Engineer: The target is a thioredoxin-like fold domain-containing protein from Chloroflexota, and the binder is an antibody Fv with a heavy chain (HC) and a light chain (LC), each numbered sequentially.
Target sequence: MNSETTAATEAAAGVAAGDTPPPPITLDIFITQHCGNCAYAHEVAADIRQRYPQIRVRLIDLQCTTEPIPEAVFATPTYLLNGRVWSLGNPSPTQIQETLATLCLH
Starting design: VH: QVQLVETGGGLVQPGGSLRLSCEASEITSSAYLDTWVRQAPGKGLEWVSLISDEGYSLLSDSLKGRFTVSRDNSKNTMNLEMNSLRAGDTAVYYCARTTKKRGIIKDVWGQGTTVTVSS VL: AIQLTQSPSSLSASVGDRVTITCQATHDILKALNWYQQKPGKAPKLLIYDASKLQTGVPSRFSGSGFGTTFTFTISSLQPEDIATYFCHQSLDFGSIFGPGTKVEIK

This is the structural model for those sequences.
């Protein structure tokens, strides 16, 4: 069972008719423990998990992770949507709605 | 290749206001961060504020209530609104844009605009 | 919030000397420490990013090292054009904090 602050592996649970399940939409949120702006990132993660359950949300602590840190990450918090920088710093509620509601329609 | 130009500096009396602008010469396609940094005569560099391409902004704690940063994407411009100016705000104000692409930081600075707060 | 200190605050050295400047952070910033050069009347110029990576076009006499809270900037052989103030800068936490600077002069 993954926690919101640990680097996590989720079991793939998709069963689809046909060849392969569609790839999940991923949101990786890079944080550090002493980062003042990162406290709100935990709240953003929880909100997105609740409103968009199809998105795999991970909070990745740069000081704890064993995963390679993407080269595009240079400050915290940074939000990568499907591996691409989506937000430097915490996204606004409007940015969340405009991007994620549209992406998750189908 | 991107060039930044600051405008709006000048002489102002204590208690006055100024608006500084930082215009970028071209649109940056990757994520970027714009900052205001000031330098009082003979002093070091002091971070003032930042704003990202998506509108995340942050101001120095000591300047919150007096300064505001904003972005006009239609003009590719970052603005700094400065109110209730004091002699201690006298400085050269630089804007800078930072991107990181393929592990390489690109860091572009303007030439600065001078703000002088004097009676 | 993360604070940076530098030592020394100023130094004088002869052409050809090895110059070393240190920067200390109050919190672990991994390798997210940069070094800027500022010559009188000019905007700062990035020399080193991510503790040790040279920016394009920067002479190889400049180097940096460190991880965590302690970082070092070195000029292996000081040249007359290296007269400047050198600033460390952290980039891990938004709020682009600069160190107080080290003024380098030629004897």
């Amino acid at each position: 069972m993954n926690s919101e602050t640990t680097a996590a592996t989720e079991a793939a649970a998709g069963v689809a008719a046909g060849d392969t399940p569609p790839p999940p939409i991923t949101l990786d949120i890079f944080i550090t423990q002493h980062c003042g702006n990162c406290a709100y990132a935990h709240e953003v993660a929880a909100d997105i998990r609740q409103r968009y359950p199809q998105i795999r949300v991970r909070l990745i602590d740069l000081q704890c992770t064993t995963e390679p840190i993407p080269e595009a990450v240079f400050a915290t918090p940074t939000y990568l949507l499907n591996g691409r920088v989506w937000s430097l710093g915490n996204p606004s509620p409007t940015q969340i709605q405009e991007t994620l509601a549209t992406l998750c329609l189908h | 290749q991107v060039q930044l130009v600051e405008t709006g500096g000048g002489l102002v009396q204590p208690g006055g206001s100024l608006r500084l602008s930082c215009e970028a010469s071209e649109i940056t396609s990757s994520a970027y961060l714009d900052t205001w940094v000031r330098q009082a005569p003979g002093k070091g560099l002091e971070w003032v504020s930042l704003i990202s391409d998506e509108g995340y902004s942050l101001l120095s704690d000591s300047l919150k209530g007096r300064f505001t940063v904003s972005r006009d994407n239609s003009k590719n411009t970052m603005n700094l609104e400065m109110n209730s100016l004091r002699a201690g705000d006298t400085a050269v104000y630089y804007c800078a844009r930072t991107t990181k692409k393929r592990g390489i930081i690109k860091d572009v600075w303007g030439q600065g605009t001078t703000v002088t707060v004097s009676s | 919030a993360i604070q940076l200190t530098q030592s020394p605050s100023s130094l004088s050295a002869s052409v050809g000397d090895r110059v070393t400047i240190t920067c200390q952070a109050t919190h672990d910033i991994l390798k997210a420490l940069n070094w800027y050069q500022q010559k009188p009347g000019k905007a700062p110029k990035l020399l080193i990013y991510d503790a040790s990576k040279l920016q394009t076009g920067v002479p190889s006499r400049f180097s940096g090292s460190g991880f965590g809270t302690t970082f070092t900037f070195t000029i292996s052989s000081l040249q007359p054009e290296d007269i400047a103030t050198y600033f460390c800068h952290q980039s891990l936490d938004f709020g682009s904090i600069f160190g107080p600077g080290t003024k380098v002069e030629i004897k």
Every structure and binding effect discussed here is computed by a model that judges the interface; none is measured. The first mutant pairs HC R102L, in CDR-H3, with LC L30K, in CDR-L1. How does it do against the starting design?

Analyst: It ranks worse, so the starting design remains the current lead. HC Arg102 only grazes target Glu71, and Leu102 does the same. LC Leu30 lies against target Leu62 and Gln63; the Lys30 side chain hydrogen-bonds to the backbone of Leu62 and touches Gln63 and Ile69. Perhaps a charged side chain suits the greasy Leu62 and Ile69 less well than leucine does.

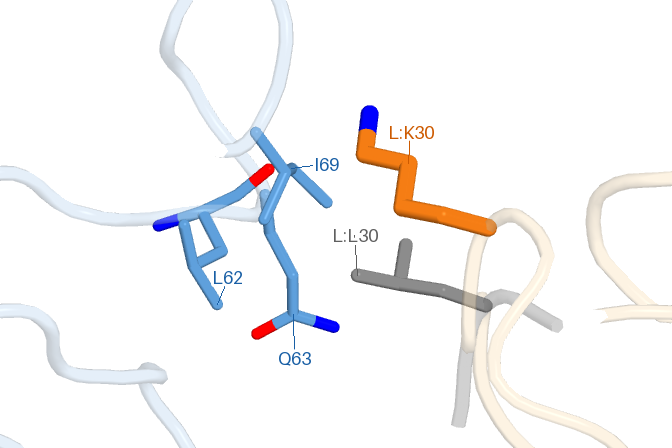
LC L30K in close-up: old side chain gray, new one orange, target residues Leu62, Gln63 and Ile69 blue. These views use one predicted model apiece and draw its polar contacts as dashes; the text counts only contacts that most of the models share.

Engineer: Next, HC E54Y in CDR-H2 together with LC L92Y in CDR-L3?

Analyst: Computed binding goes down sharply, and the lead is unchanged. In the lead, HC Glu54 rests on target Gln95, while LC Leu92 touches Thr32 and its backbone makes two hydrogen bonds to Thr76. The model can't place either new tyrosine reliably, so there are no new contacts to compare. Tyrosine's extra bulk may be part of the problem.

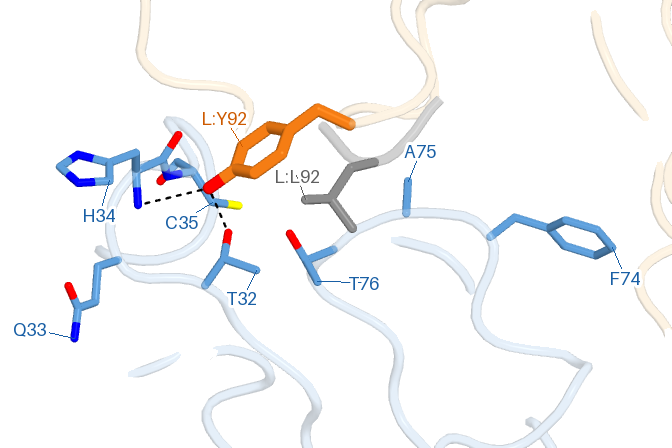
LC L92Y in close-up, with target residues including Thr32, His34, Cys35 and Thr76.

Engineer: And two changes within CDR-L3, LC S91N and LC F94T?

Analyst: This mutant is predicted to be damaging, so neither change is kept. Position 91 grazes target Phe74 and Ala75 with either residue. LC Phe94, though, covers Ala75, Thr76, Pro77, Leu88 and Gly89, whereas Thr94 reaches only Thr76. A small polar side chain probably can't replace the surface that the aromatic ring buries.

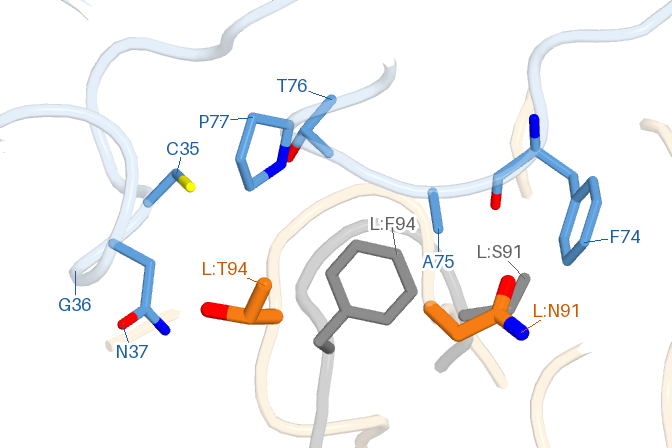
LC F94T and S91N in close-up, with target residues including Phe74, Ala75, Thr76 and Pro77.

Engineer: What about HC Y56N in CDR-H2 with HC K100I in CDR-H3?

Analyst: It ranks worse, and the lead stands. HC Tyr56 hydrogen-bonds to target Asn37 and lies against Gly89 and Asn90; Asn56 touches Leu88 instead. Ile100 still contacts Glu71 and Phe74, as Lys100 does. The whole pose shifts, and HC Glu54 loses Gln95. One plausible cost is lysine's positive charge beside acidic Glu71, which isoleucine lacks.

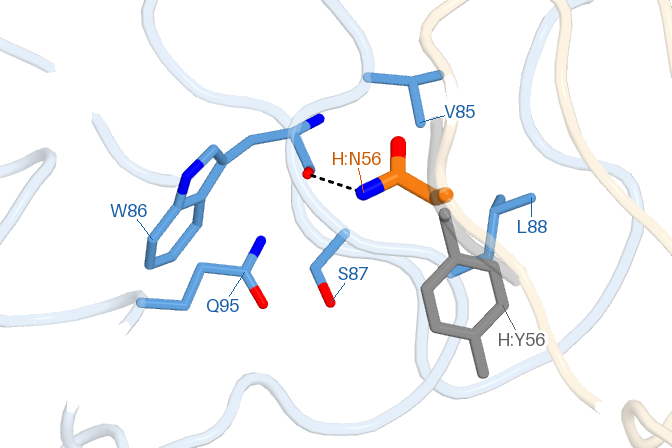
HC Y56N in close-up, the old binder laid onto the new pose, with target residues including Val85, Trp86 and Leu88.

Engineer: Then LC H27F in CDR-L1 with LC S91G in CDR-L3?

Analyst: Both together are predicted to be tolerated: computed binding barely moves, and the lead is kept as it is. Phe27 rests on target His34 just as His27 does, and Gly91 still grazes Phe74 and Ala75. The unchanged contacts fit the flat result.

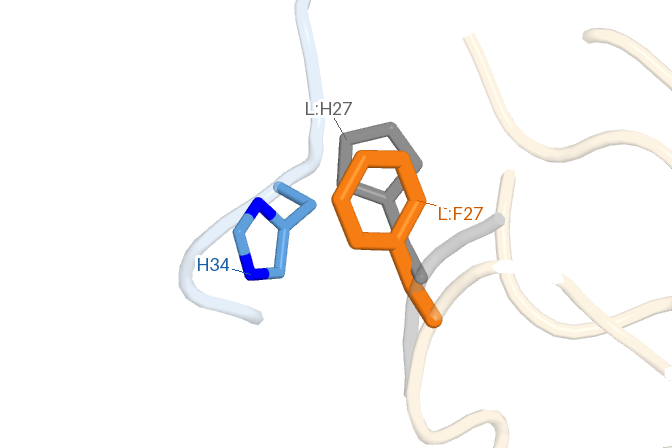
LC H27F in close-up, with target residue His34.

Engineer: How about HC S29D in CDR-H1 with LC D93S in CDR-L3?

Analyst: Again there is no real change in rank, and the lead is not replaced. HC position 29 has no steady contact with the target either way. LC Ser93 touches target Cys35, as Asp93 does, perhaps because both are small and polar. Elsewhere, HC Ala31 moves from Val85 and Leu88 to Ala72, HC Glu54 leaves Gln95, and the HC Arg102 backbone gains a hydrogen bond to Glu71.

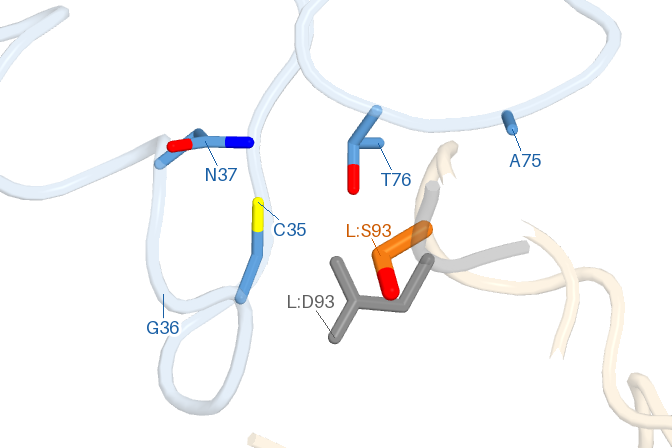
LC D93S in close-up, with target residues including Cys35, Asn37, Ala75 and Thr76.

Engineer: Now HC S52N in CDR-H2 and LC G95N in CDR-L3?

Analyst: Computed binding goes up, and this mutant becomes the current lead, carrying both changes. HC Ser52 only grazes target Leu88, while Asn52 sits firmly against it. LC position 95 has no steady contact before or after. The pose also shifts: HC Glu54 forms a salt bridge with target Arg84, HC Tyr56 reaches Val85, and HC Ala31 moves to Ala72. The pairing of opposite charges probably helps, but the two changes aren't tested apart.

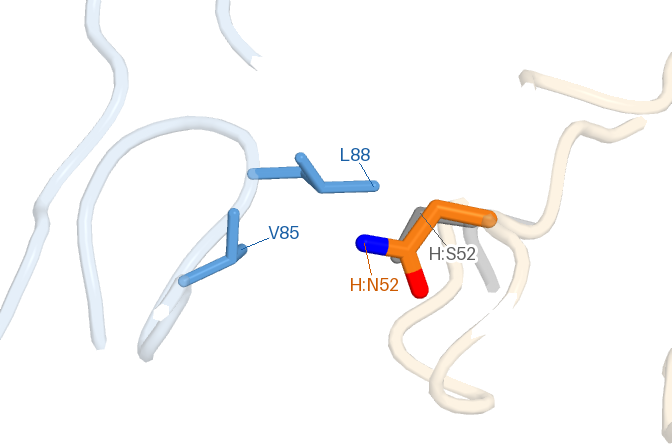
HC S52N in close-up, the old binder laid onto the new pose, with target residues Val85 and Leu88.

Engineer: On that lead, what do HC L58M in CDR-H2 and LC D93Y in CDR-L3 do?

Analyst: They rank worse as a pair, so the lead holds. HC Met58 stays against target Leu88, like Leu58. LC Asp93 grazes Cys35, Asn37, Ala75 and Thr76; Tyr93 presses on Cys35 alone. Nearby, LC Asp28 loses its hydrogen bond to His34 and LC Leu92 loses Cys35, which may mean that the larger tyrosine crowds its neighbors.

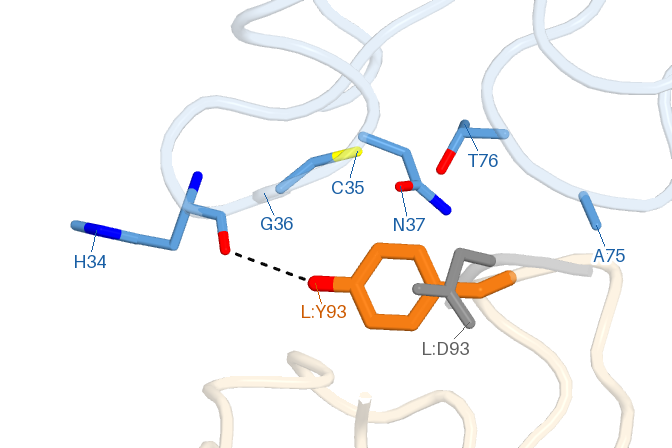
LC D93Y in close-up, with target residues including His34, Cys35, Asn37 and Thr76.

Engineer: And HC E54L in CDR-H2 with LC D93G in CDR-L3?

Analyst: Predicted to be badly damaging; neither is adopted. HC Glu54 gives up its salt bridge with target Arg84, and Leu54 lies on Trp86 and Ser87 instead. LC Gly93 grazes only Thr76. HC Tyr56 also leaves Val85, and LC Asp28 loses its hydrogen bond to His34. A likely factor is that leucine has no charge to pair with arginine.

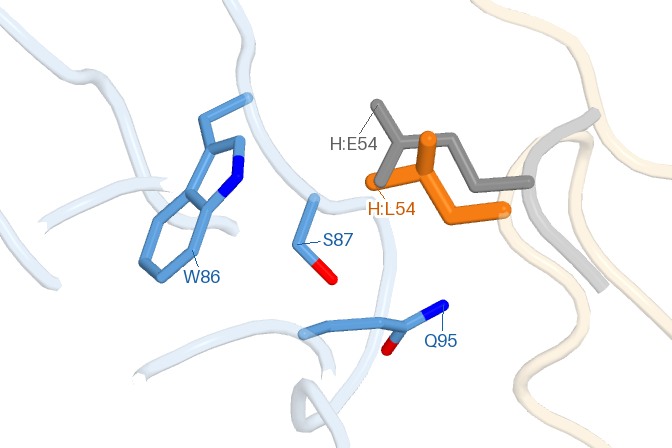
HC E54L in close-up, the old binder laid onto the new pose, with target residues Trp86, Ser87 and Gln95.

Engineer: What if HC N52E in CDR-H2 joins HC R102F in CDR-H3?

Analyst: The mutant ranks far worse, and the lead stays put. Glu52 touches target Val85 as well as Leu88, where Asn52 touches only Leu88. The backbone of HC Arg102 hydrogen-bonds to Glu71; Phe102 merely grazes that residue. Placing a full negative charge against two greasy side chains may be costly.

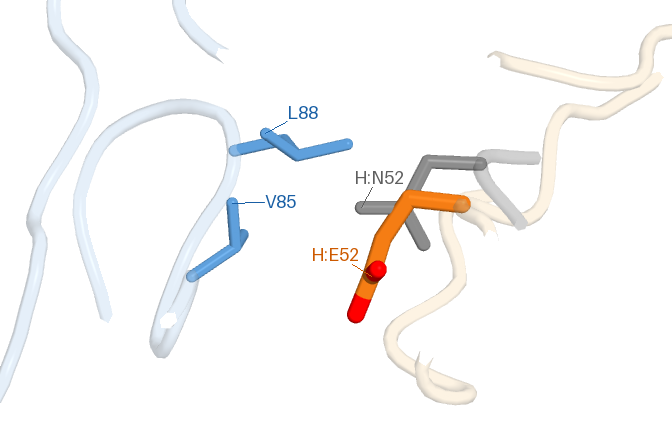
HC N52E in close-up, with target residues Val85 and Leu88.

Engineer: Next, HC K101Y in CDR-H3 with LC F94H in CDR-L3?

Analyst: Computed binding goes down, leaving the lead in place. LC His94 keeps target Ala75 and Leu88 and adds hydrogen bonds to Thr76, Thr78 and the backbone of Pro77, so its contacts don't explain the drop. HC Lys101 rests on Glu71, but Tyr101 only grazes it. Losing a positive charge beside that acid is one possible reason.

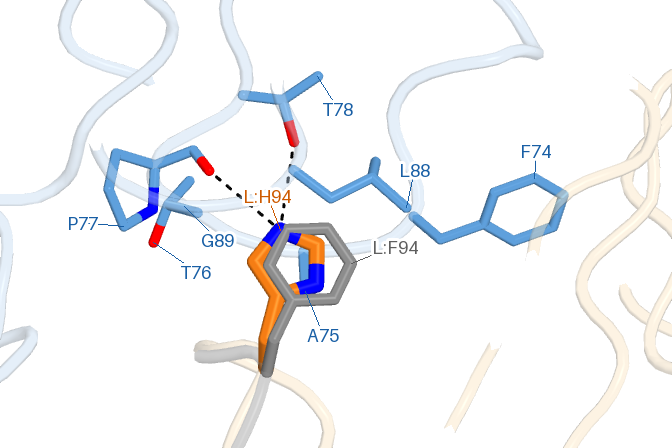
LC F94H in close-up, with target residues including Ala75, Thr76, Pro77, Thr78 and Leu88.

Engineer: And HC Y56P in CDR-H2 with LC L92I in CDR-L3?

Analyst: The pair is predicted to be advantageous and becomes the current lead. HC Tyr56 lies against target Val85, Trp86 and Leu88; Pro56 keeps the first two. LC Ile92 holds on to Cys35 and both backbone hydrogen bonds to Thr76, and adds His34. HC Asn52 also reaches Val85, and the HC Glu54 side chain hydrogen-bonds to Val85's backbone. Compact, nonpolar side chains seem to suit both spots, though neither change is isolated.

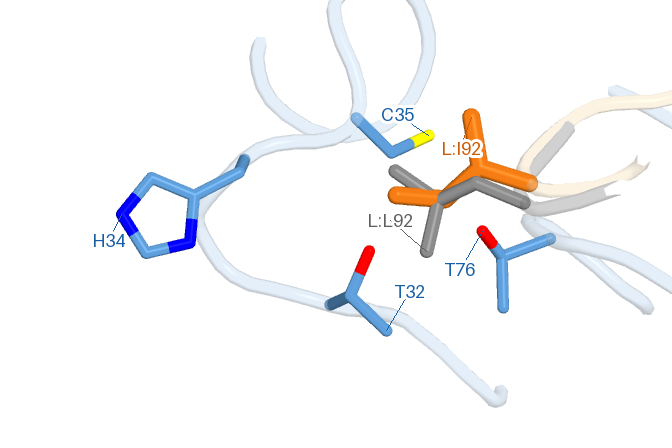
LC L92I in close-up, with target residues Thr32, His34, Cys35 and Thr76.

Engineer: On this new lead, HC S57W in CDR-H2 and HC K101N in CDR-H3?

Analyst: It ranks far worse, so both are dropped. HC Ser57 grazes target Leu88 and HC Lys101 grazes Glu71; neither Trp57 nor Asn101 keeps a steady contact. Tryptophan may simply be too large for serine's place.

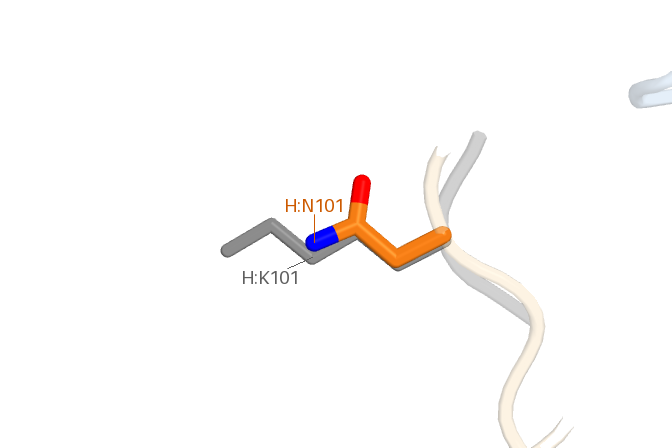
HC K101N in close-up, the old binder laid onto the new pose, with no target residue near enough to be drawn.

Engineer: HC A31I in CDR-H1 with HC R102N in CDR-H3?

Analyst: This one ranks worse, and the lead survives. Ile31 touches target Glu71, Ala72 and Phe74, where Ala31 touches only Ala72. Asn102 keeps the backbone hydrogen bond to Glu71. Three CDR-H2 residues, Leu50, Pro56 and Leu58, gain Leu88, but LC Leu30 loses Thr32 and His34. Overall, the contacts don't clearly account for the decline.

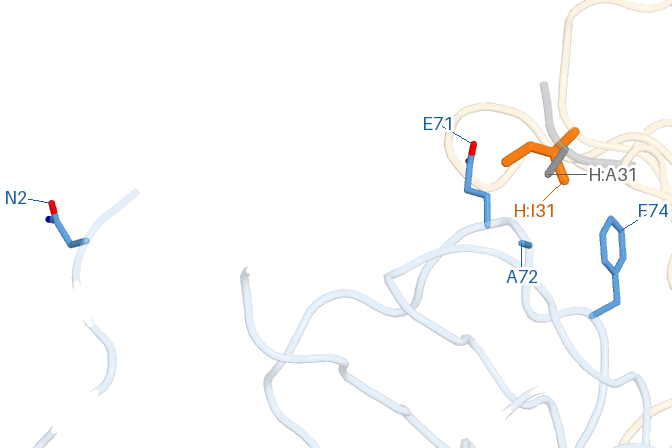
HC A31I in close-up, with target residues including Glu71, Ala72 and Phe74.

Engineer: HC S29Q in CDR-H1 with LC F94I in CDR-L3?

Analyst: Predicted to be damaging, so the lead is unchanged. HC Gln29, like Ser29, has no steady contact. LC Ile94 keeps target Ala75, Thr76 and Leu88, and adds Pro77 and a backbone hydrogen bond with Thr76. Those gains don't explain a lower rank; the missing aromatic ring might.

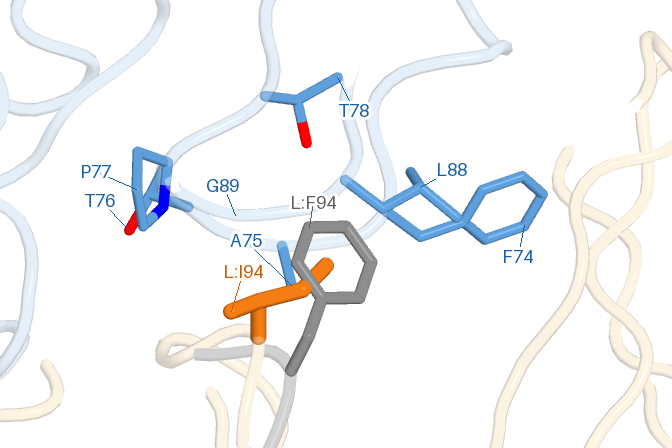
LC F94I in close-up, with target residues including Ala75, Thr76, Pro77 and Leu88.

Engineer: LC L30Y in CDR-L1 with LC D93P in CDR-L3?

Analyst: Computed binding goes down by a large margin, and the lead remains. Tyr30 keeps target His34 and Gln63 but loses Thr32, which Leu30 touches. Pro93 grazes the same four residues as Asp93. So small a loss of contact doesn't explain so large a drop.

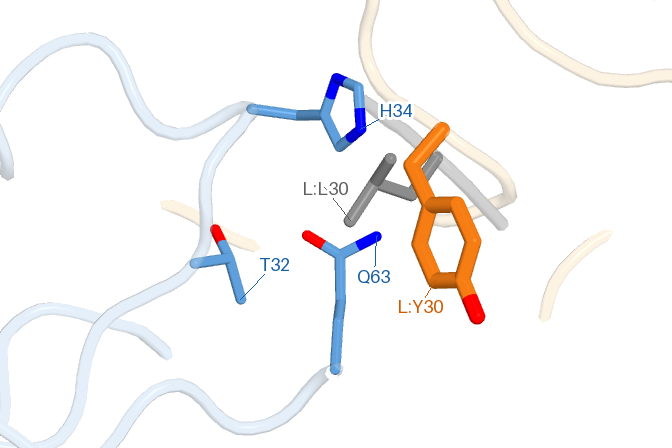
LC L30Y in close-up, with target residues Thr32, His34 and Gln63.

Engineer: HC P56R in CDR-H2 with HC T98V in CDR-H3?

Analyst: Far worse in rank, so neither is carried forward. The Arg56 side chain hydrogen-bonds to the backbone of target Val85 and touches Val85, Trp86 and Leu88, more than Pro56 does. Val98 stays on Phe74, as Thr98 does. But HC Asn52 loses Val85, and HC Glu54 loses its hydrogen bond there. Arginine's positive charge may be unwelcome so near target Arg84.

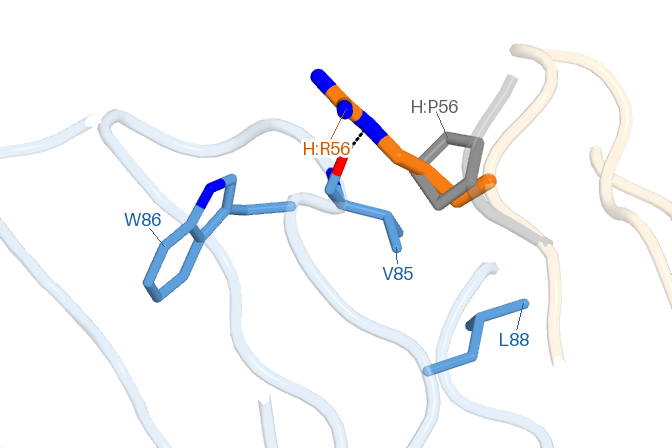
HC P56R in close-up, with target residues Val85, Trp86 and Leu88.

Engineer: And HC L58R in CDR-H2 with LC D93E in CDR-L3?

Analyst: The mutant is predicted to be strongly damaging, and the lead is retained. HC Leu58 grazes target Leu88, and LC Asp93 grazes Cys35, Asn37, Ala75 and Thr76. Neither replacement is placed reliably, so the contacts say little. A charged arginine is probably a poor substitute for leucine beside Leu88.

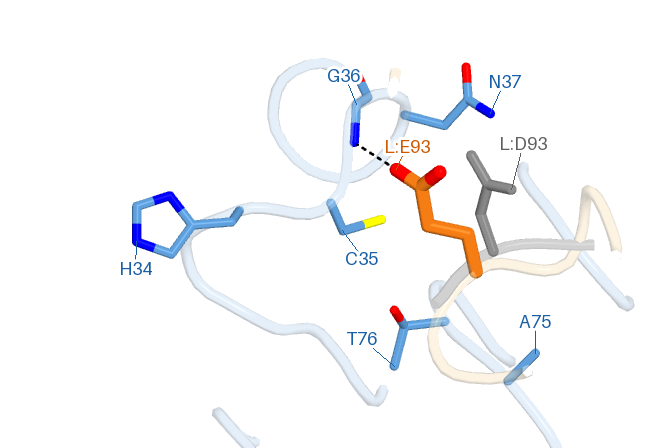
LC D93E in close-up, with target residues including His34, Cys35, Asn37 and Thr76.

Engineer: Which design finishes best, then?

Analyst: The one carrying HC S52N and Y56P with LC L92I and G95N. It ranks far better than the starting design, and its predicted interface is confident.
Final design: VH: QVQLVETGGGLVQPGGSLRLSCEASEITSSAYLDTWVRQAPGKGLEWVSLINDEGPSLLSDSLKGRFTVSRDNSKNTMNLEMNSLRAGDTAVYYCARTTKKRGIIKDVWGQGTTVTVSS VL: AIQLTQSPSSLSASVGDRVTITCQATHDILKALNWYQQKPGKAPKLLIYDASKLQTGVPSRFSGSGFGTTFTFTISSLQPEDIATYFCHQSIDFNSIFGPGTKVEIK

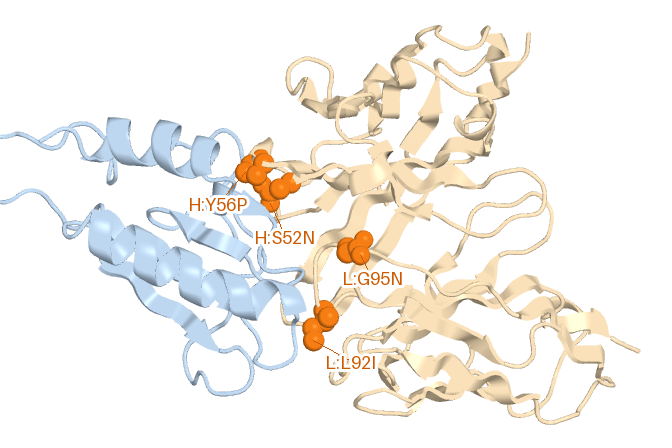
The whole final complex, target pale blue and binder pale orange, with the side chains that differ from the start as orange spheres.

Engineer: So what does this target want from a binder?

Analyst: The predictions favor a mostly nonpolar surface with charges in a few set places. Nearly all changes are tested in pairs, so each lesson is tentative.

In CDR-H2, Asn52 and Pro56 sit on target Val85, with Leu88 and Trp86 alongside. Compact, uncharged side chains look best there; glutamate at 52 and arginine at 56 both appear in far worse mutants. Position 54 favors glutamate, close to Arg84, over tyrosine or leucine. Leu58 is best left alone.

In CDR-H3, Lys100, Lys101 and Arg102 lie near acidic Glu71, and every mutant that replaces one of them ranks worse. Keeping them basic is the safer choice.

On the light chain, position 92 favors a mid-sized aliphatic residue such as isoleucine, not tyrosine. Position 94 favors phenylalanine: threonine, histidine and isoleucine all come with lower ranks, even where contacts increase. Leu30 is preferred to lysine or tyrosine. At 93, aspartate is the safe choice; serine is tolerated in the starting design, while tyrosine, glycine, proline and glutamate all appear in mutants that rank worse.

Above all, avoid putting charge against Val85 and Leu88, and don't count contacts alone: several mutants gain them and still rank worse.